# Mutations in a minibinder against small nuclear ribonucleoprotein E

The binder covers a set of strands on small nuclear ribonucleoprotein E, together with neighboring loops, part of a helix and the N-terminal tail. This surface mixes aromatic and aliphatic side chains with charged groups and exposed backbone.

Target sequence: MSGRQSRVMVQPINVIFKYLQAGTRVQLWLYDILDFRLEGKIIGFDEFMNVVLDDAEEIYIKRKDDRPERKSLGRLLLKGENITLIQATTK

Starting binder sequence: SEKEEKKIFEKIFKRHKKKYTEDQIIEIFIGRLKEALEETKKTGSLVEVSNSFENFLYLFAPKKFLKDIDKIMKEIDDHNKEVDKKLKKAAQ

The predicted pose of the binder on its target:
């Protein structure tokens, strides 16, 4: 198929809805933050891919001497404009 | 909108330029796609690339990266198709 063309809008996708329905924990990779990912259960989203994560954690990719691998955050709203990738965690 | 996306992407480049060149930033993002694919091959899960991130790569990456971007995006598509087949078979 042809290469991907630029699109001016972002729409909710079936995969995010599937994760919400299943209660699957996901990892979210961000544009602005390269040293950690966010992980949590999607409990809400909209057509702009803004998502609400519950039981969220920061998952650090590079180890630092005095930083834990995971840091608990609770519930948070993540703007879709910051998200690059979504993948399910192992369950 | 495309104009709003460009402003966000320019901000992302500006933020990372303290440490990385634009080429290095694109290389890092291609590497993140490859890393996510390798992880999901182990877990048997899907890799969902946001539309805005895909648009960013094709709009702003120098032409020398387009072949690498096409290759990794195809590998992700193939992987996702294989995972979908396995999930349907396991549900029977």
């Amino acid at each position: 198929m042809s290469g991907r063309q630029s699109r001016v809008m972002v729409q909710p996708i079936n995969v995010i809805f599937k994760y919400l329905q299943a209660g699957t924990r996901v990892q979210l990779w961000l544009y602005d933050i390269l040293d950690f990912r966010l992980e949590g259960k999607i409990i809400g989203f909209d057509e702009f891919m803004n998502v609400v994560l519950d039981d969220a954690e920061e998952i650090y990719i590079k180890r630092k001497d005095d930083r834990p691998e995971r840091k608990s955050l609770g519930r948070l709203l993540l703007k879709g404009e910051n998200i690059t990738l979504i993948q399910a965690t192992t369950k | 909108s495309e104009k709003e996306e460009k402003k966000i992407f320019e901000k992302i480049f500006k933020r990372h330029k303290k440490k990385y060149t634009e080429d290095q930033i694109i290389e890092i993002f291609i590497g993140r796609l490859k890393e996510a694919l390798e992880e999901t091959k182990k877990t048997g899960s899907l890799v969902e690339v946001s539309n805005s991130f895909e648009n960013f790569l094709y709009l702003f990456a120098p032409k020398k990266f387009l072949k690498d971007i096409d290759k990794i995006m195809k590998e992700i598509d193939d992987h996702n198709k294989e995972v979908d087949k396995k999930l349907k078979k396991a549900a029977q």

The binder has 92 residues and four helices. Helix 1 meets the target loop around Tyr31, helix 2 lies over target Trp29, and helix 3 also reaches Tyr31. The loop between helices 2 and 3 pairs with the target strand at Thr84 and Ile86.

However plausible they seem, all structures and binding effects here are computed, not measured. Each design is compared with the baseline, the best design so far, and mutations carry forward only when their design becomes the baseline.

## F29T and E35M

If F29T and E35M were the only differences from the baseline, would predicted binding remain the same?

Result: No, it would decrease. In baseline helix 2, Phe29 grazes target Tyr31 and Leu34, while Glu35 rests on target Trp29 and forms a salt bridge with Arg37. The new design cannot be placed reliably on the target. Losing the ring, the negative charge or both could be responsible.

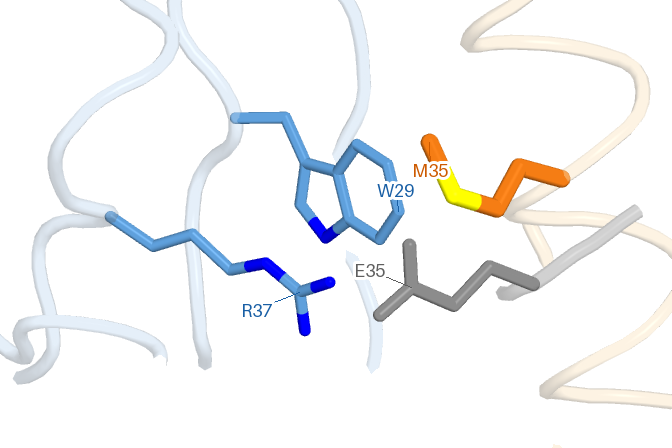
E35M beside target Trp29 and Arg37, with the old side chain gray, the new one orange and target residues blue. These views use one predicted model apiece and draw its polar contacts as dashes; a bond that most other predictions lack is treated as absent in the text.

## K42E

Does the K42E design lose affinity for the target?

Result: No, predicted affinity is about the same, and the baseline stays. Neither lysine nor glutamate at this helix 2 position keeps a steady hold on the target, which probably explains why reversing the charge matters little. A salt bridge appears between binder Glu54 and target Arg7, without evident benefit.

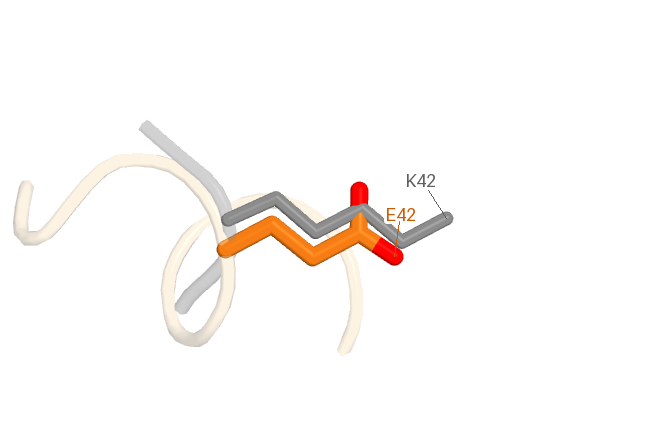
K42E, with no target residue close enough to be drawn.

## F29R

What consequence does F29R have for binding?

Result: Predicted binding becomes weaker. Binder Phe29 only brushes target Tyr31 and Leu34, yet with arginine there, no dependable bound structure emerges. A charged group may be poorly suited to these largely nonpolar neighbors, or the ring may support the binder's own fold.

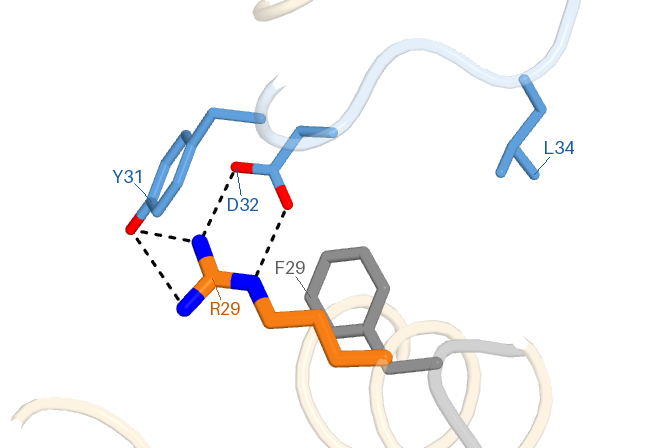
F29R near target Tyr31, Asp32 and Leu34.

## F53D

If F53D were the only difference from the baseline, would binding remain the same?

Result: No, it is predicted to decrease. Phe53, in binder helix 3, lies against target Tyr31 and Thr84, and its backbone hydrogen-bonds to Tyr31. With aspartate, the binder's placement becomes uncertain. A short, charged side chain probably cannot replace the ring's packing and is costly to bury.

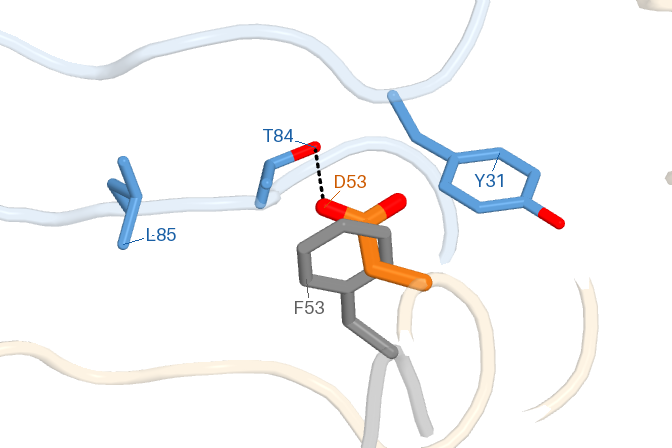
F53D with target Tyr31, Thr84 and Leu85.

## V47L and K81V

Does the design with V47L and K81V lose affinity?

Result: No, it gains predicted affinity and becomes the baseline. In the binder loop, Val47 hardly reaches target Leu85 and Ile86, whereas the longer Leu47 settles against Leu85. In helix 4, Lys81 has no lasting partner, but Val81 meets target Val8. The backbone of binder Leu46 also gains a hydrogen bond to target Tyr19. Both mutations add nonpolar contact, so either or both may help.

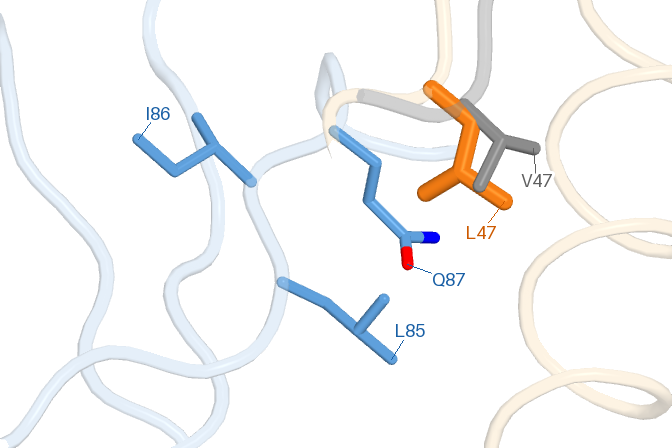
V47L beside target Leu85, Ile86 and Gln87.

## V49I and D77T

What consequence do V49I and D77T have for binding?

Result: Modelled binding becomes weaker. Binder loop position 49 touches target Leu85 with either side chain, but loses its backbone hydrogen bond to Arg4. In helix 4, Asp77 contacts target Met9 and forms a salt bridge with Arg7, whereas Thr77 merely skims Arg7. The lost charge pair is a plausible cause, though the two mutations cannot be separated.

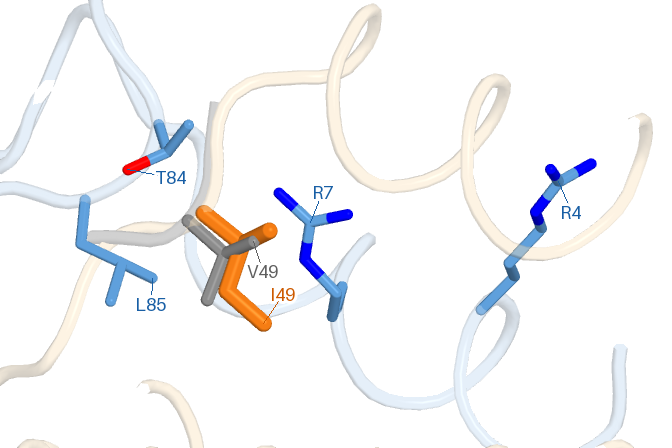
V49I with target Arg4, Arg7, Thr84 and Leu85.

## A36I and S52A

If A36I and S52A were the only differences from the baseline, would binding remain the same?

Result: No, it is predicted to fall sharply. Ala36 in binder helix 2 sits against target Trp29, and Ser52 in helix 3 hydrogen-bonds to target Tyr31 through both backbone and side chain. The design yields no trustworthy complex. Isoleucine may crowd a tight space, while alanine removes the serine hydroxyl.

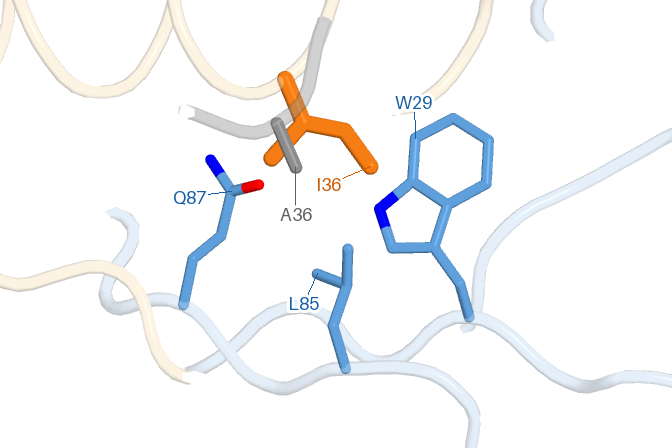
A36I among target Trp29, Leu85 and Gln87.

## A36Y and L47F

Does the design with A36Y and L47F lose affinity?

Result: Yes, much predicted affinity is lost. Binder Ala36 and Leu47 ordinarily rest on target Trp29 and Leu85, respectively. Two aromatic rings may be too bulky for this part of the target's sheet, but without a reliable bound model, crowding remains an inference.

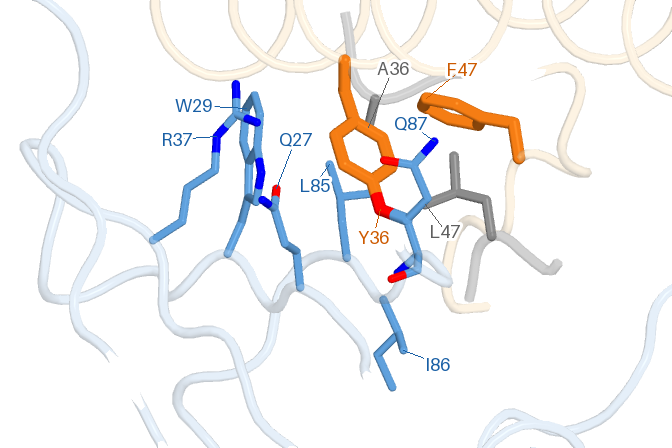
A36Y and L47F near target Trp29, Arg37, Leu85 and Gln87.

## N51S and D84N

What consequence do N51S and D84N have for binding?

Result: Binding is expected to weaken. Asn51 in binder helix 3 hydrogen-bonds to target Arg4, whereas Ser51 only grazes target Pro12. In helix 4, Asp84 touches target Val10 and forms a salt bridge with Lys18, but neutral Asn84 makes just a hydrogen bond to Lys18. Binder Val81 also leaves target Val8, suggesting a looser grip on the target's N-terminal region.

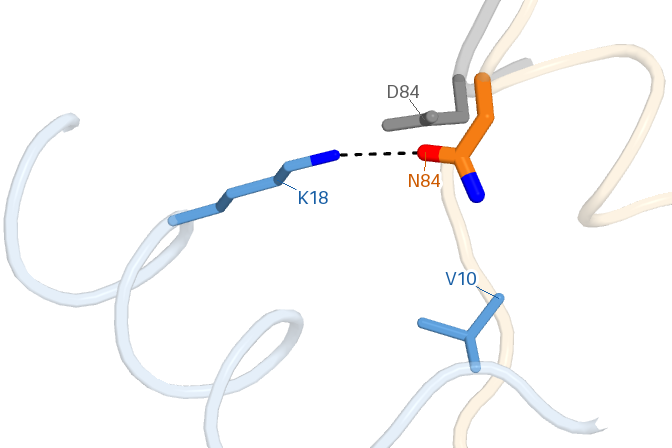
D84N with target Val10 and Lys18.

## F53I

If F53I were the only difference from the baseline, would predicted binding remain the same?

Result: No, it would decrease. Binder Ile53 still touches target Tyr31 and Thr84, but lacks the phenylalanine's contact with Leu85 and its backbone hydrogen bond to Tyr31. Binder Phe56 also parts from Tyr31. Hydrophobicity alone seems insufficient here: the flat ring probably helps seat helix 3.

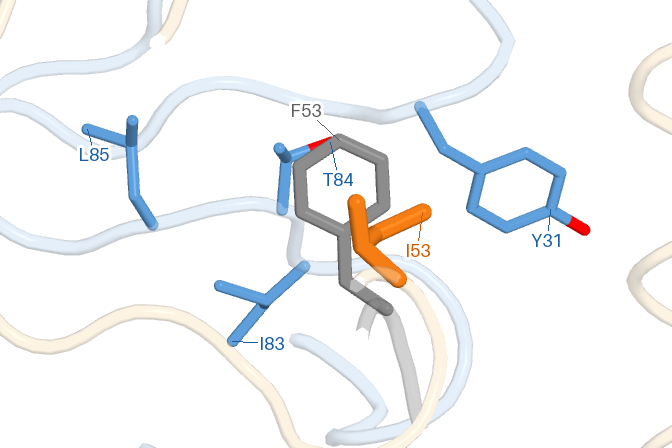
F53I beside target Tyr31, Ile83, Thr84 and Leu85.

## E54T

Does the E54T design lose affinity for the target?

Result: Yes, computed affinity drops. Glu54 in binder helix 3 forms salt bridges with target Arg4 and Arg7 and hydrogen-bonds to the Arg4 backbone. Thr54 makes no persistent contact, probably because it is uncharged and too short to engage this basic tail.

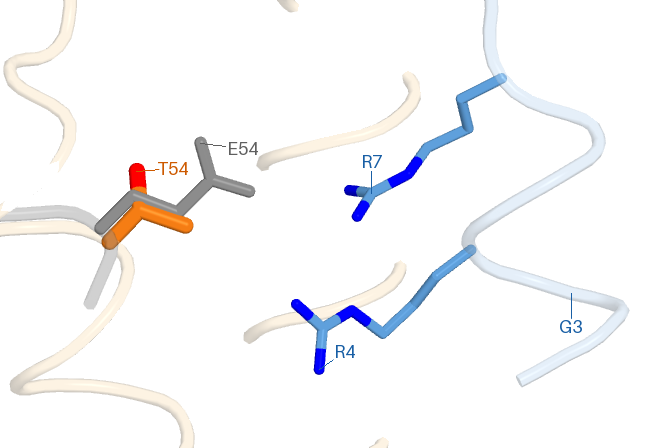
E54T near target Gly3, Arg4 and Arg7.

## E35D and L47Y

What consequence do E35D and L47Y have for binding?

Result: Predicted binding becomes far weaker, and no convincing bound arrangement is found. Aspartate keeps the charge of binder Glu35 but may be too short to reach target Trp29 and Arg37. Tyrosine brings a bulky ring and a hydroxyl to the spot where binder Leu47 meets target Leu85. Either could account for the loss.

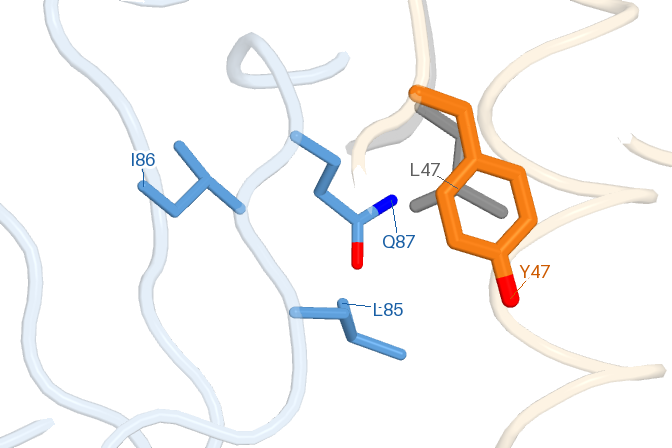
L47Y with target Leu85, Ile86 and Gln87.

## I12M and E54F

If I12M and E54F were the only differences from the baseline, would predicted binding remain the same?

Result: Yes, roughly, so the baseline stays. In binder helix 1, Met12 lies against target Tyr31 as isoleucine does. Binder Phe54 gives up both salt bridges but leans on target Arg7. Aromatic rings can pair favorably with arginine, which may provide compensation that threonine cannot, although Met12 could also contribute.

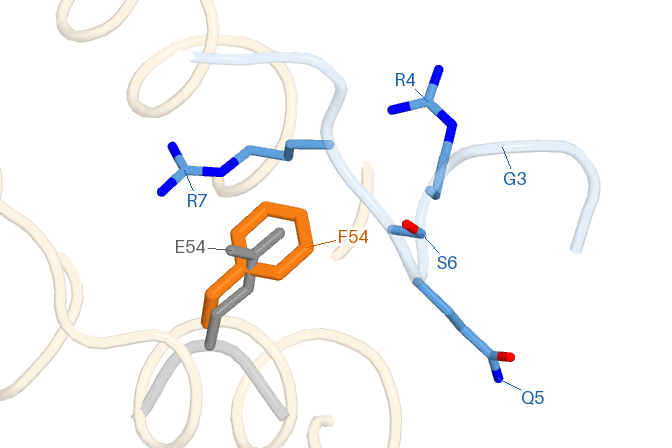
E54F alongside target residues Gly3 through Arg7.

## E48D

Does the E48D design lose affinity for the target?

Result: No, it gains predicted affinity and becomes the baseline. At this binder loop position, both residues touch target Pro12, Val15 and Ile86 and pair with the Ile86 backbone, so the local contacts do not explain the gain. Elsewhere, binder Ser50 gains a hydrogen bond to the target Thr84 backbone and binder Val81 reaches target Met9, while other contacts disappear.

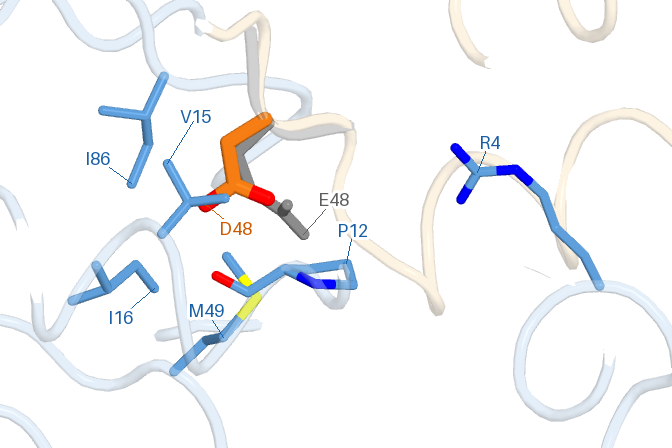
E48D among target Pro12, Val15, Ile16, Met49 and Ile86.

## A36L

What consequence does A36L have for binding?

Result: Modelled binding becomes much weaker. Binder Ala36 nestles against target Trp29 and Leu85, with its backbone hydrogen-bonded to Gln87. Leucine alone is enough to leave the complex poorly defined. Together with the isoleucine and tyrosine designs, this suggests that helix 2 lies too close to the target for a large side chain here.

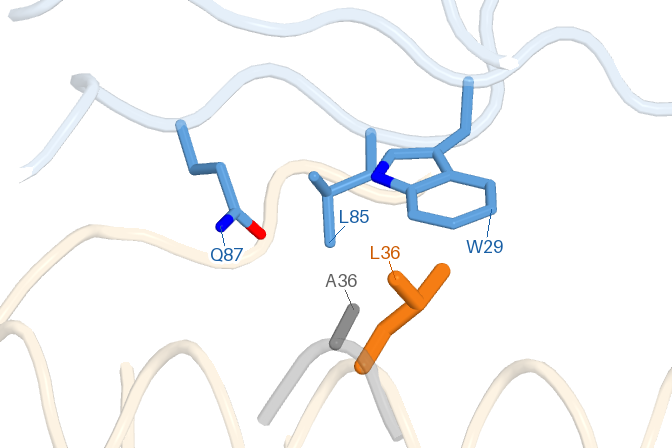
A36L beside target Trp29, Leu85 and Gln87.

## F9L and K42E

If F9L and K42E were the only differences from the baseline, would predicted binding remain the same?

Result: No, it would increase, and both mutations join the baseline. In helix 1, Phe9 has no stable target contact, while Leu9 lightly touches target Tyr31. Binder position 42 still has no steady partner, but binder Phe29 now meets target Leu34. Since K42E alone is neutral on an earlier baseline, F9L is the likelier contributor, perhaps by adjusting how the helices sit.

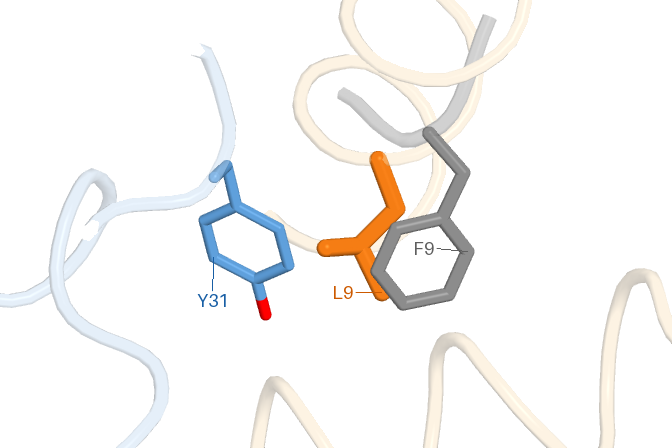
F9L near target Tyr31.

## L47I and D48F

Does the design with L47I and D48F lose affinity?

Result: No, it gains predicted affinity and becomes the baseline. Binder Ile47 gives up packing against target Leu85 and makes only glancing contacts. Binder Phe48 keeps the aspartate's contacts and backbone pairing, and extends to target Ile16, Met49 and Leu85. A ring plausibly suits this hydrophobic patch better than a carboxylate, although D48F is not tested alone.

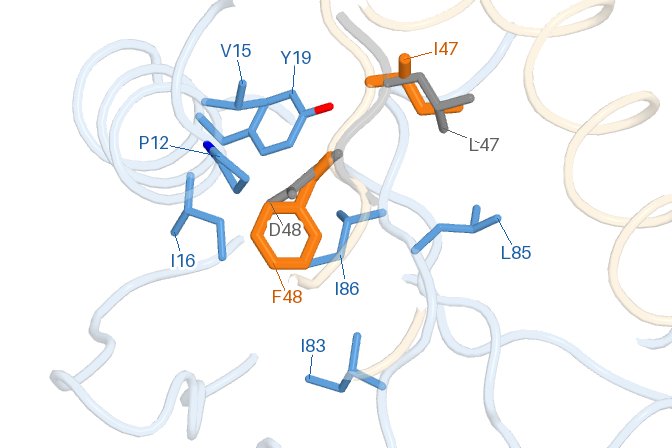
D48F and L47I with target Pro12, Val15, Ile16, Tyr19, Leu85 and Ile86.

## L9V and L46P

What consequence do L9V and L46P have for binding?

Result: Binding is predicted to weaken greatly. Binder Leu9 rests on target Tyr31 in this baseline, and the shorter valine loses that contact. In the loop, Leu46 touches target Val15 and Lys18 and makes a backbone hydrogen bond to Tyr19, whereas Pro46 keeps only Val15. Proline lacks an amide hydrogen and restricts the backbone, so it may distort the loop, but both mutations could matter.

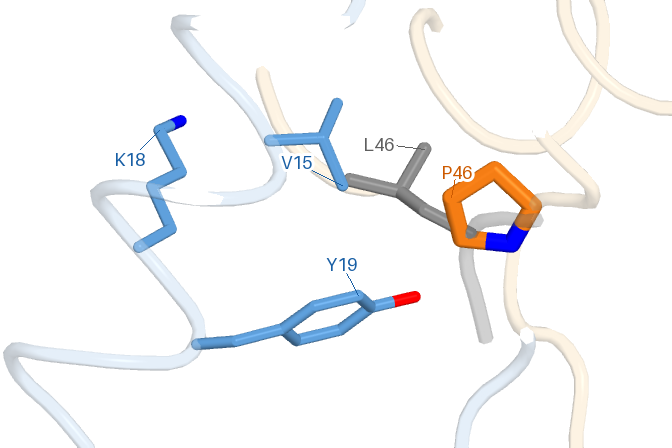
L46P beside target Val15, Lys18 and Tyr19.

## What the target wants from a binder

The best design overall is the baseline that includes L47I and D48F. It differs from the start by F9L, K42E, V47I, E48F and K81V, and its predicted binding is far better.

Final binder sequence: SEKEEKKILEKIFKRHKKKYTEDQIIEIFIGRLKEALEETKETGSLIFVSNSFENFLYLFAPKKFLKDIDKIMKEIDDHNVEVDKKLKKAAQ

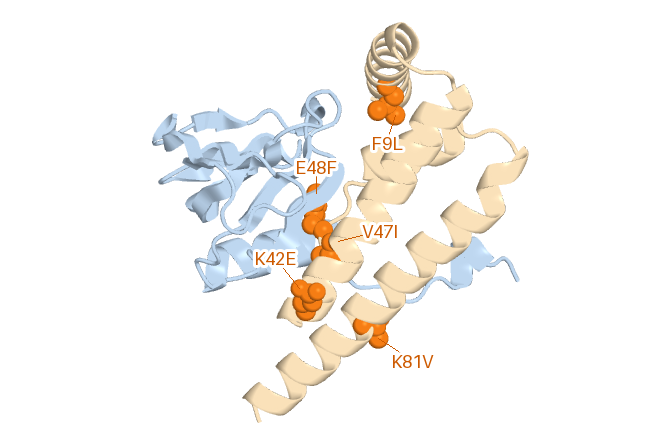
The final complex, with the target pale blue, the binder pale orange and side chains that differ from the start as orange spheres.

The predictions favor a binder loop whose backbone pairs with target Thr84 and Ile86, with Phe48 in the adjoining hydrophobic patch, Leu46 against the target helix and an aliphatic residue at 47. Around target Tyr31, they favor binder Phe29 and Phe53, accompanied by Leu9 and the Ser52 hydroxyl. Over target Trp29, they favor the small alanine at binder position 36.

At the edges, the favored designs pair binder Glu35 and Glu39 with target Arg37, and binder Glu54 and Asp77 with target Arg7. Binder Val81 and Asp84 also contact the target's tail.

The predictions most directly disfavor bulk at binder position 36, arginine at 29, aspartate or isoleucine at 53, and threonine at 54. Proline at 46 and aromatic rings at 47 also look risky, although each appears only alongside another mutation.